# Side chains at the interface of a minibinder and an Asgard phosphoesterase

The target, a phosphoesterase from the Asgard group: MSQRVLVFGDAHIPARRDSIPEAFYTHIQETTYDLALITGDLVRESDMRSALPPLPRSFIVVGNMDYSSQYNFHEQIQLDEFNILLLHGTQLRPRGNIKQLSEIVQKIGADIAIHGHTHTASIELYKDQLFLNPGTISGATGGWAGKTDASFIELEVSKDRLLVTLFHTDWKVVKESTVRFRKHESRIIRL

The starting binder, a 64-residue minibinder: SVFEILERMYNLLSKAFAVFGDIASPEDKERFEEFKRLFKEYKKTGSPELADQLFDILRQIKLI

Predicted structure:
Amino acid sequence: MSQRVLVFGDAHIPARRDSIPEAFYTHIQETTYDLALITGDLVRESDMRSALPPLPRSFIVVGNMDYSSQYNFHEQIQLDEFNILLLHGTQLRPRGNIKQLSEIVQKIGADIAIHGHTHTASIELYKDQLFLNPGTISGATGGWAGKTDASFIELEVSKDRLLVTLFHTDWKVVKESTVRFRKHESRIIRL
Amino acid sequence: SVFEILERMYNLLSKAFAVFGDIASPEDKERFEEFKRLFKEYKKTGSPELADQLFDILRQIKLI
């Protein structure tokens, strides 16, 4: 039995974007997900949820203070053999600094860190730990007009096995790329 | 309530600093220490002025 996990963030809806790529919407709508992991920068949750197909049970993290927010600044989640740290990434200097993040991952006994904030998707293996950034699901920029490439990540987790699929588009072409990993003796190994 | 919000924020900051404290700036470490001290006084007095100071500190913390 496997778990299918939707991983996305940096939607910035409605502040910067109002929708996601049609191909992403269709794929997410046609997929049964057990869980969503959301790296933050929604901006308004109700508007973000309206721009997406219905989501399963979700973990959402936030970075800046919203006194009425019910979400934590980070989450640590166990999915089968994998211990996952979920954070927005405002904690990192400079943004996206996986060297800093690797030290935290080791300290807390996680295997995987999922972070955002950079708006650039990545799948990185570093010191036998896995670092995932889903990028921006809507193509939100750093605050200027227009849009950038959009992306999200889909996980399939089964015991000590992990499939990571990155969905990416430059708004002309949609690409899927899948990388396989396993956990062996507390180390994440690319297959 | 204001107290419930600040207590929740104290707990969230405590968790965040327990995990990310090693990479926090000296300024943010100092801000969190002051937050803890003032929150203890706020619990005793309920002072609106202390609540305002606590929210000001929250706005300055960048670790989160």

The site runs from exposed target loops bearing Tyr67 and Phe73, past His74, Leu87 and Gln91, to a helix carrying Gln100, Ile104, Lys107 and Ile108. The binder meets it with helices 1 and 3 and its C-terminal tail. All structures and binding effects here are predictions and may be mistaken. Each variant is built on and compared with the template, the best design so far.

## The hydrophobic contacts of the helices and tail

The first variant swaps binder Phe20 to Ile, Ile23 to Leu, Leu58 to Phe and Ile64 to Val, and is computed to be strongly unfavorable. In the template, Phe20 nestles among target His74, Leu87, Gln91 and Ile104, while Ile64 lies against Met65 and Phe73. The variant has no reliable modelled placement, which suggests that keeping these positions hydrophobic is not enough and shape also matters.

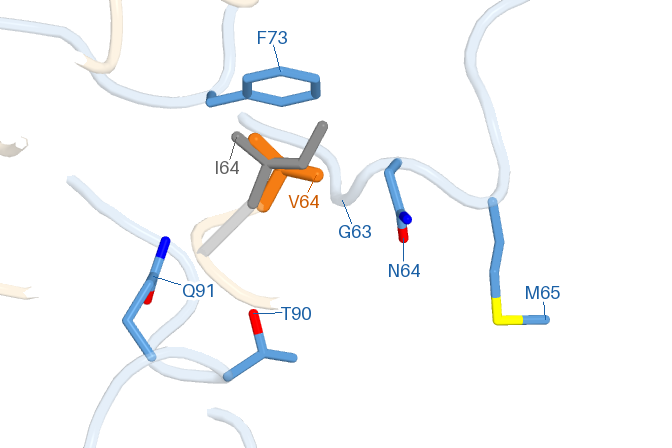
Binder Ile64 to Val near target Met65, Phe73 and Thr90, with the old side chain gray, the new one orange and target residues blue. The close-ups each come from a single predicted structure, whose polar contacts are dashed; the text follows the consensus of the predictions, so the two can differ.

With Arg8 to Asn, Leu12 to Phe, Phe55 to Leu and Lys62 to Glu, the binder ranks far lower. Its Arg8 originally hydrogen-bonds to the backbone of target Ser69, and its Phe55 rests against Tyr67. The shorter replacements may not reach these partners, but the new complex is too uncertain to tell.

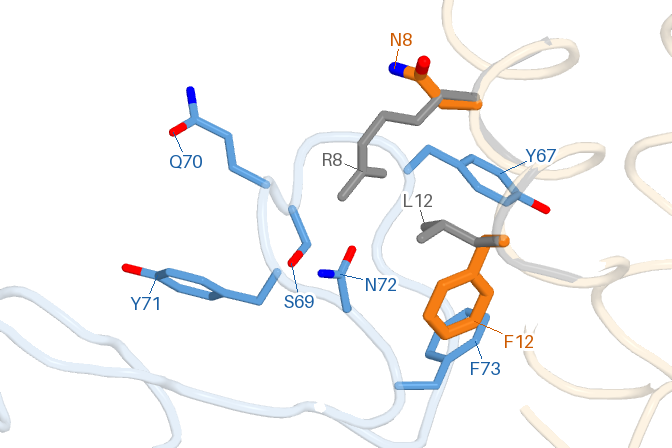
Leu12 to Phe and Arg8 to Asn, laid onto the template's pose, near target Ser69, Asn72 and Phe73.

Leu12 to Tyr, Ala18 to Glu, Phe55 to Tyr and Ile64 to Ser are together predicted to impair binding. Binder Tyr12 adds hydrogen bonds to target Phe73 and His74, and positions 18 and 55 keep their contacts. Ser64, however, gives up isoleucine's contact with target Met65 and Phe73 and its backbone bond to Thr90. Losing that nonpolar cover may outweigh the new bonds.

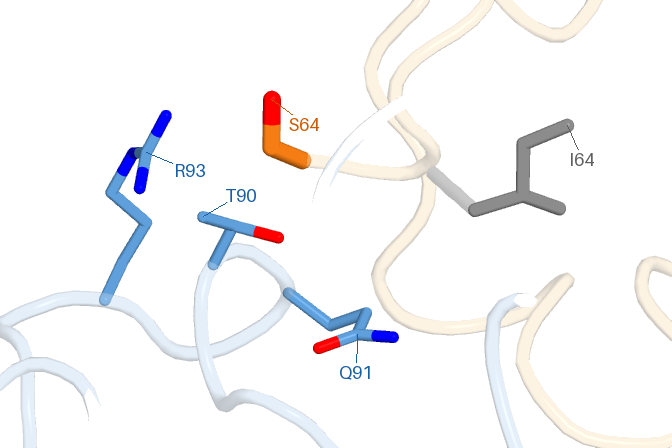
Ile64 to Ser near target Thr90, Gln91 and Arg93, with the old binder laid onto the new pose.

The calculation heavily disfavors a variant with Leu12 to Phe, Phe20 to Tyr, Asp22 to Glu and Arg59 to Ile. Binder Asp22 forms a salt bridge with target Lys107 in the template. Glutamate keeps the charge, and tyrosine adds only a hydroxyl to Phe20, yet no dependable binding geometry emerges and no single swap can be blamed.

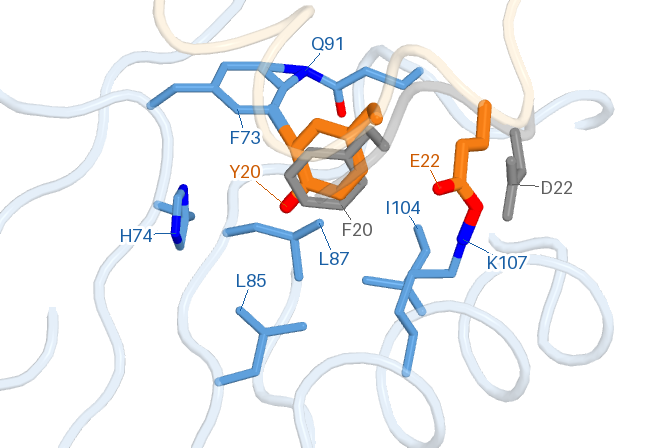
Phe20 to Tyr and Asp22 to Glu near target His74, Leu87, Ile104 and Lys107.

Pairing Phe20 to Thr with Arg59 to Tyr is expected to hurt badly. The variant's position on the target is unresolved. Since binder Arg59 only grazes target Tyr67 in this template, the likelier cause is that small, polar threonine cannot fill the space of Phe20.

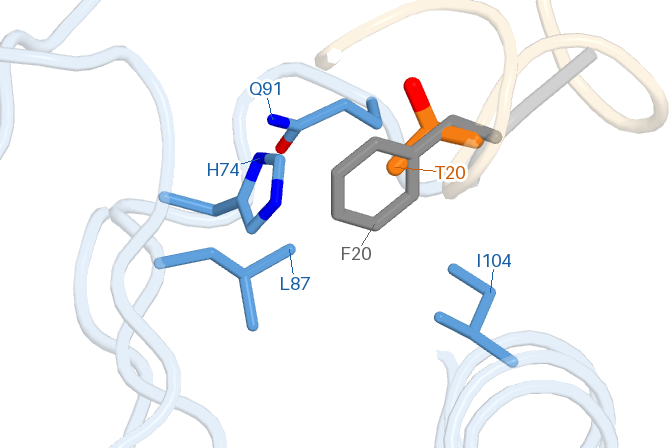
Phe20 to Thr among target His74, Leu87, Gln91 and Ile104.

A variant carrying Leu12 to Ile, Ile23 to Lys, Arg59 to Ser and Ile64 to Asn ranks much lower. Binder Ile23 normally leans on target Gln91, Gln100 and Ile104. Putting a charge there and an amide at 64 plausibly weakens both nonpolar contacts, though the model offers no trustworthy complex to inspect.

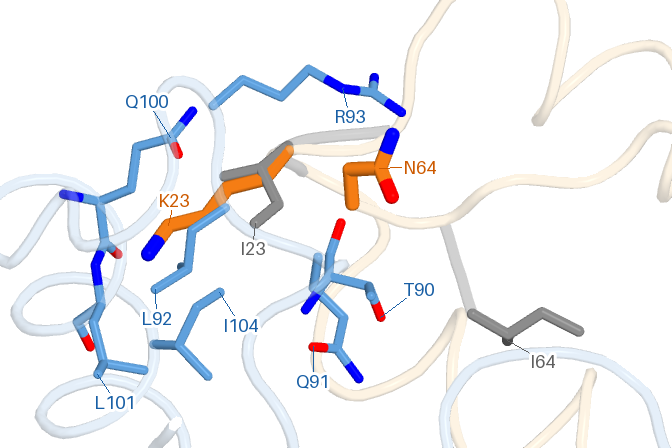
Ile64 to Asn and Ile23 to Lys, laid onto the template's pose, near target Thr90, Arg93, Gln100 and Ile104.

## Around the target's Ser69 and Phe73

Val2 to Thr, Leu12 to Lys, Ser25 to Pro and Ile64 to Met are jointly predicted to improve binding, and this variant becomes the template. Where binder Leu12 simply touched target Asn72 and Phe73, Lys12 lies along Phe73 and hydrogen-bonds to the backbone of Ser69 and Tyr71. Lysine's carbon chain and terminal amine suit a ring beside exposed carbonyls.

Binder Pro25 gains contact with target Arg93, Met64 retains Phe73 and the Thr90 bond, and Thr2 stays off the interface. Binder Arg8 now bonds to the backbone of Ser68, and Phe55 leaves Tyr67. The credit belongs to the set as a whole.

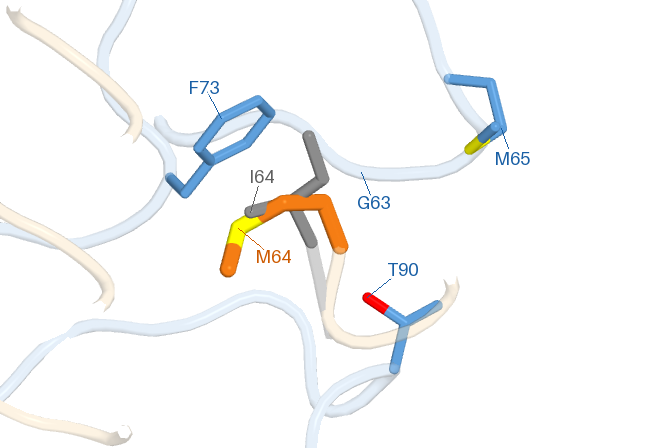
Ile64 to Met near target Met65, Phe73 and Thr90.

On this template, Met9 to Tyr, Lys12 to Leu, Ala16 to Val and Ile61 to Met prove strongly unfavorable in the calculation. Leucine cannot make the side-chain hydrogen bonds of Lys12, and larger residues at binder positions 9 and 16 could crowd target Phe73, which both already touch. With no credible docked structure, these remain inferences.

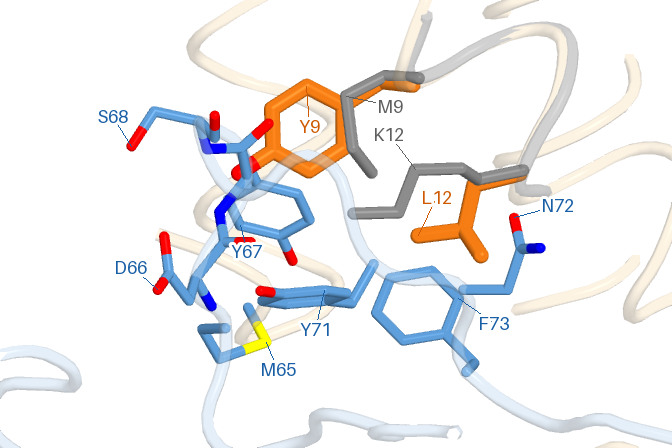
Lys12 to Leu and Met9 to Tyr, laid onto the template's pose, near target Tyr67, Tyr71 and Phe73.

## The target's Leu87 pocket and its surroundings

Next come Phe20 to Tyr, Asp22 to Glu, Arg59 to Ile and Leu63 to Thr, which are predicted to impair binding severely. Binder Tyr20 hydrogen-bonds to target Gln91 but loses the contacts Phe20 has with Leu85 and Leu87. Binder Glu22 keeps the salt bridge and Thr63 gains a bond to target Arg93, while Val19 loses its backbone bond to Lys107. The added polar bonds seem a poor trade for contact with the pocket's leucines.

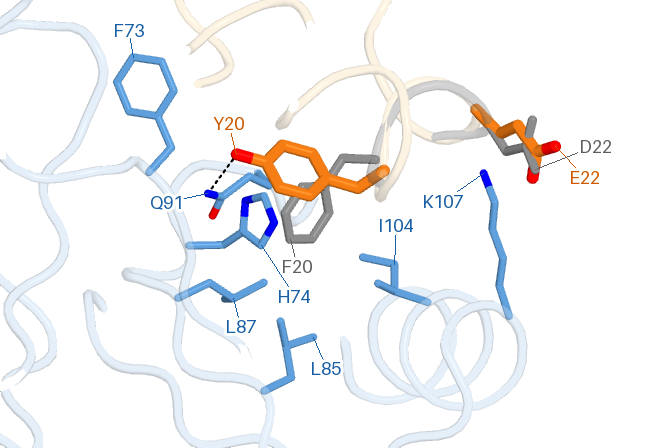
Phe20 to Tyr and Asp22 to Glu near target Leu85, Leu87, Gln91 and Lys107.

The combination of Arg8 to Ser, Phe20 to Leu, Ile23 to Ala and Arg59 to Lys ranks far below the template. No convincing complex is found. Binder Phe20 and Ile23 both cover target Ile104, so shrinking them together probably leaves this hydrophobic surface underfilled.

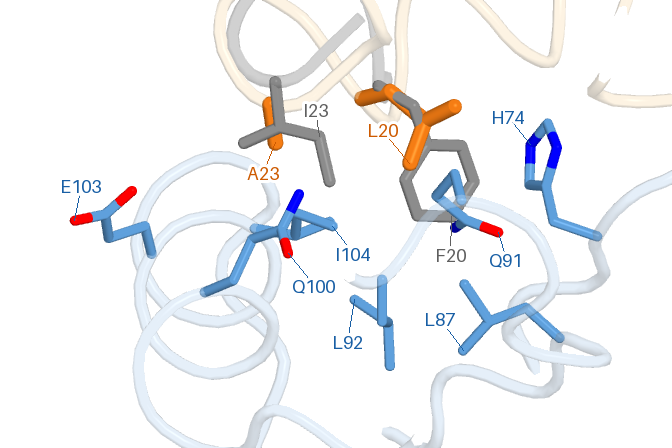
Phe20 to Leu and Ile23 to Ala near target Leu87, Gln100 and Ile104.

## Backbone hydrogen bonds at either end of the site

Swapping Arg8 to Ile, Lys12 to Ala, Ile23 to Val and Leu58 to Ala is expected to hurt greatly. The binder loses the long side chains that hydrogen-bond to the backbone of target Ser68, Ser69 and Tyr71, and has less to set against Tyr67 and Ile104. Any of these losses could explain why the model cannot settle on an arrangement.

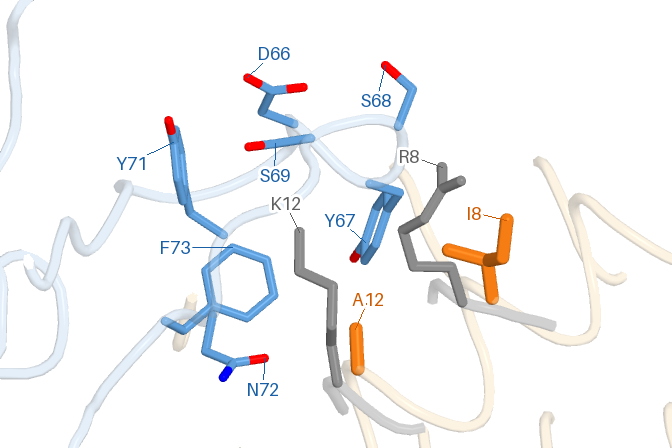
Lys12 to Ala and Arg8 to Ile near target Ser68, Ser69, Tyr71 and Phe73.

Arg8 to Ile, Ala18 to Val, Val19 to Trp and Ile61 to Met are disfavored by a wide computed margin. In the template, the backbones of binder Ala18 and Val19 bond to target Lys107, and Val19 fits against His74 and Ile108. Tryptophan may be too bulky there, although the placement is uncertain and the Arg8 side chain is also gone.

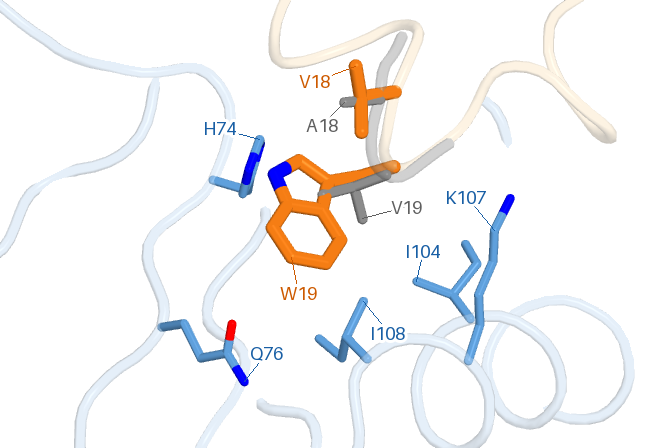
Val19 to Trp and Ala18 to Val near target His74, Lys107 and Ile108.

## The target's Thr90 to Arg93 loop and nearby contacts

Lys62 to Thr with Leu63 to Ser is computed to be favorable, and both swaps pass into the template. Binder Thr62 and Ser63 only brush the target, whereas Leu63 sat against Gln91. The backbone bond of binder Met64 moves from target Thr90 to Gln91. Smaller residues may let the tail settle, and removing a lysine near target Arg93 may ease repulsion, but the contacts alone do not explain the gain.

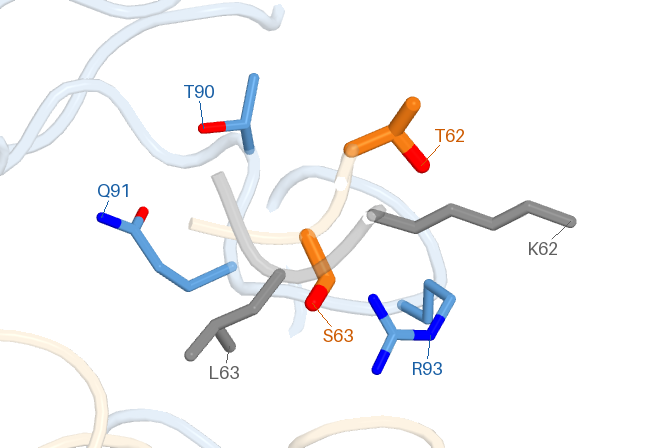
Leu63 to Ser and Lys62 to Thr near target Thr90, Gln91 and Arg93.

A variant with Ile5 to Tyr, Ile23 to Thr, Leu58 to Tyr and Arg59 to Ile ranks far lower. Binder Thr23 hydrogen-bonds to target Gln100 but lacks isoleucine's contact with Ile104 and backbone bond to Arg93. Binder Ile59 loses the hold Arg59 now has on target Tyr67, and Met9 parts from Tyr67 and Phe73. Tyr58 reaches Phe73 and binder Lys15 gains a salt bridge to target Glu75, apparently too little to compensate.

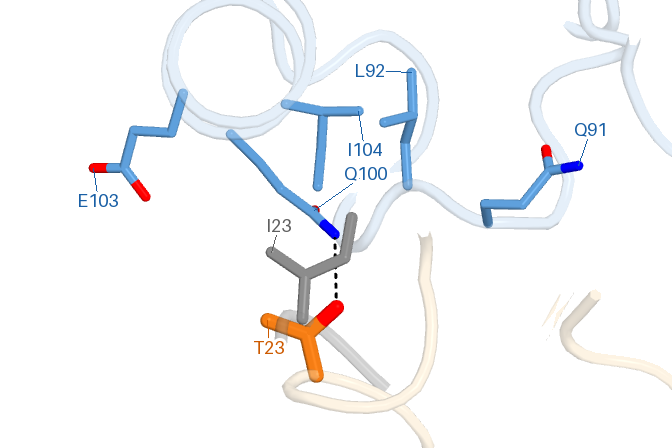
Ile23 to Thr near target Gln91, Gln100 and Ile104.

Pro25 to Ser, Thr62 to Lys, Ser63 to Leu and Met64 to Ile, all returns to starting residues, are predicted to impair binding sharply. Binder Lys62 and Ile64 make backbone bonds to target Arg93 and Asn64, and Leu63 regains Gln91. However, binder Ser25 no longer meets Arg93, Ile23 loses its bond to that residue, and Leu13 leaves target Phe73. Because Lys12 is still present, it seems insufficient without support from the loop and tail.

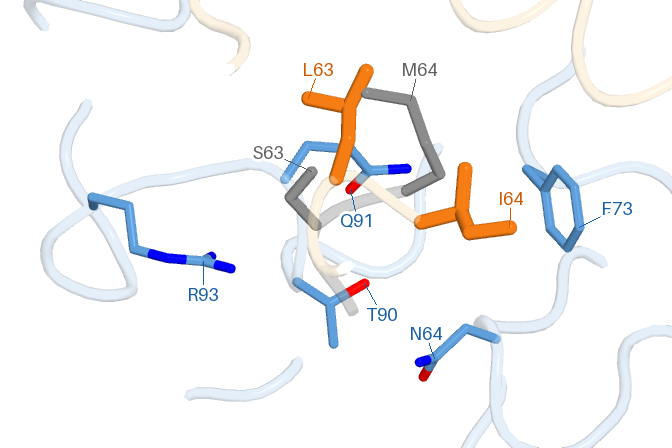
Met64 to Ile and Ser63 to Leu near target Asn64, Phe73, Gln91 and Arg93.

## The whole interface

The best design carries Val2 to Thr, Leu12 to Lys, Ser25 to Pro, Lys62 to Thr, Leu63 to Ser and Ile64 to Met. It ranks far higher than the start, with a confidently modelled interface.

Its sequence: STFEILERMYNKLSKAFAVFGDIAPPEDKERFEEFKRLFKEYKKTGSPELADQLFDILRQITSM

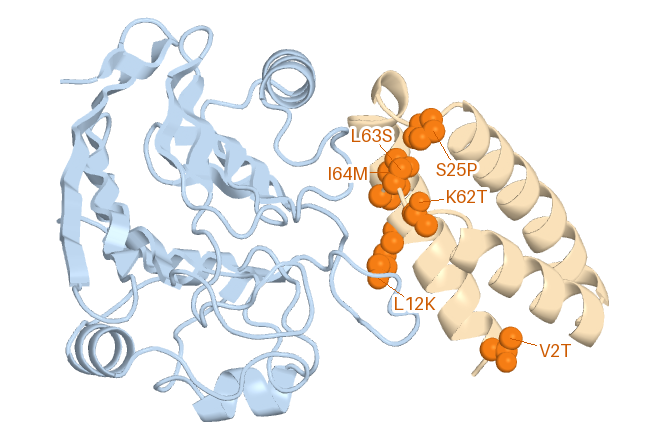
The final complex, with the target pale blue, the binder pale orange and side chains that differ from the start as orange spheres.

Every variant combines swaps, so the preferences at individual positions are inferred. The predictions favor a hydrophobic center on the binder: Phe20 in the target's Leu87 pocket, flanked by compact Val19 against Ile108 and Ile23 against Ile104. Nearby, binder Asp22 supplies a negative charge for target Lys107, and Pro25 meets Arg93.

Across the site, they favor surrounding target Phe73 and Tyr67 with nonpolar binder residues such as Met9, Leu13, Ala16, Leu58 and Met64. Long, positive side chains suit this region too, with Arg8 and Lys12 reaching the target's loop backbone and Arg59 lying against Tyr67. Small polar residues are preferred at binder positions 62 and 63.

The calculations argue against replacing Phe20 or Ile23, even conservatively, against added bulk at 16 or 19, and against short polar residues at 64. Above all, they disfavor designs that gain hydrogen bonds while giving up hydrophobic contact.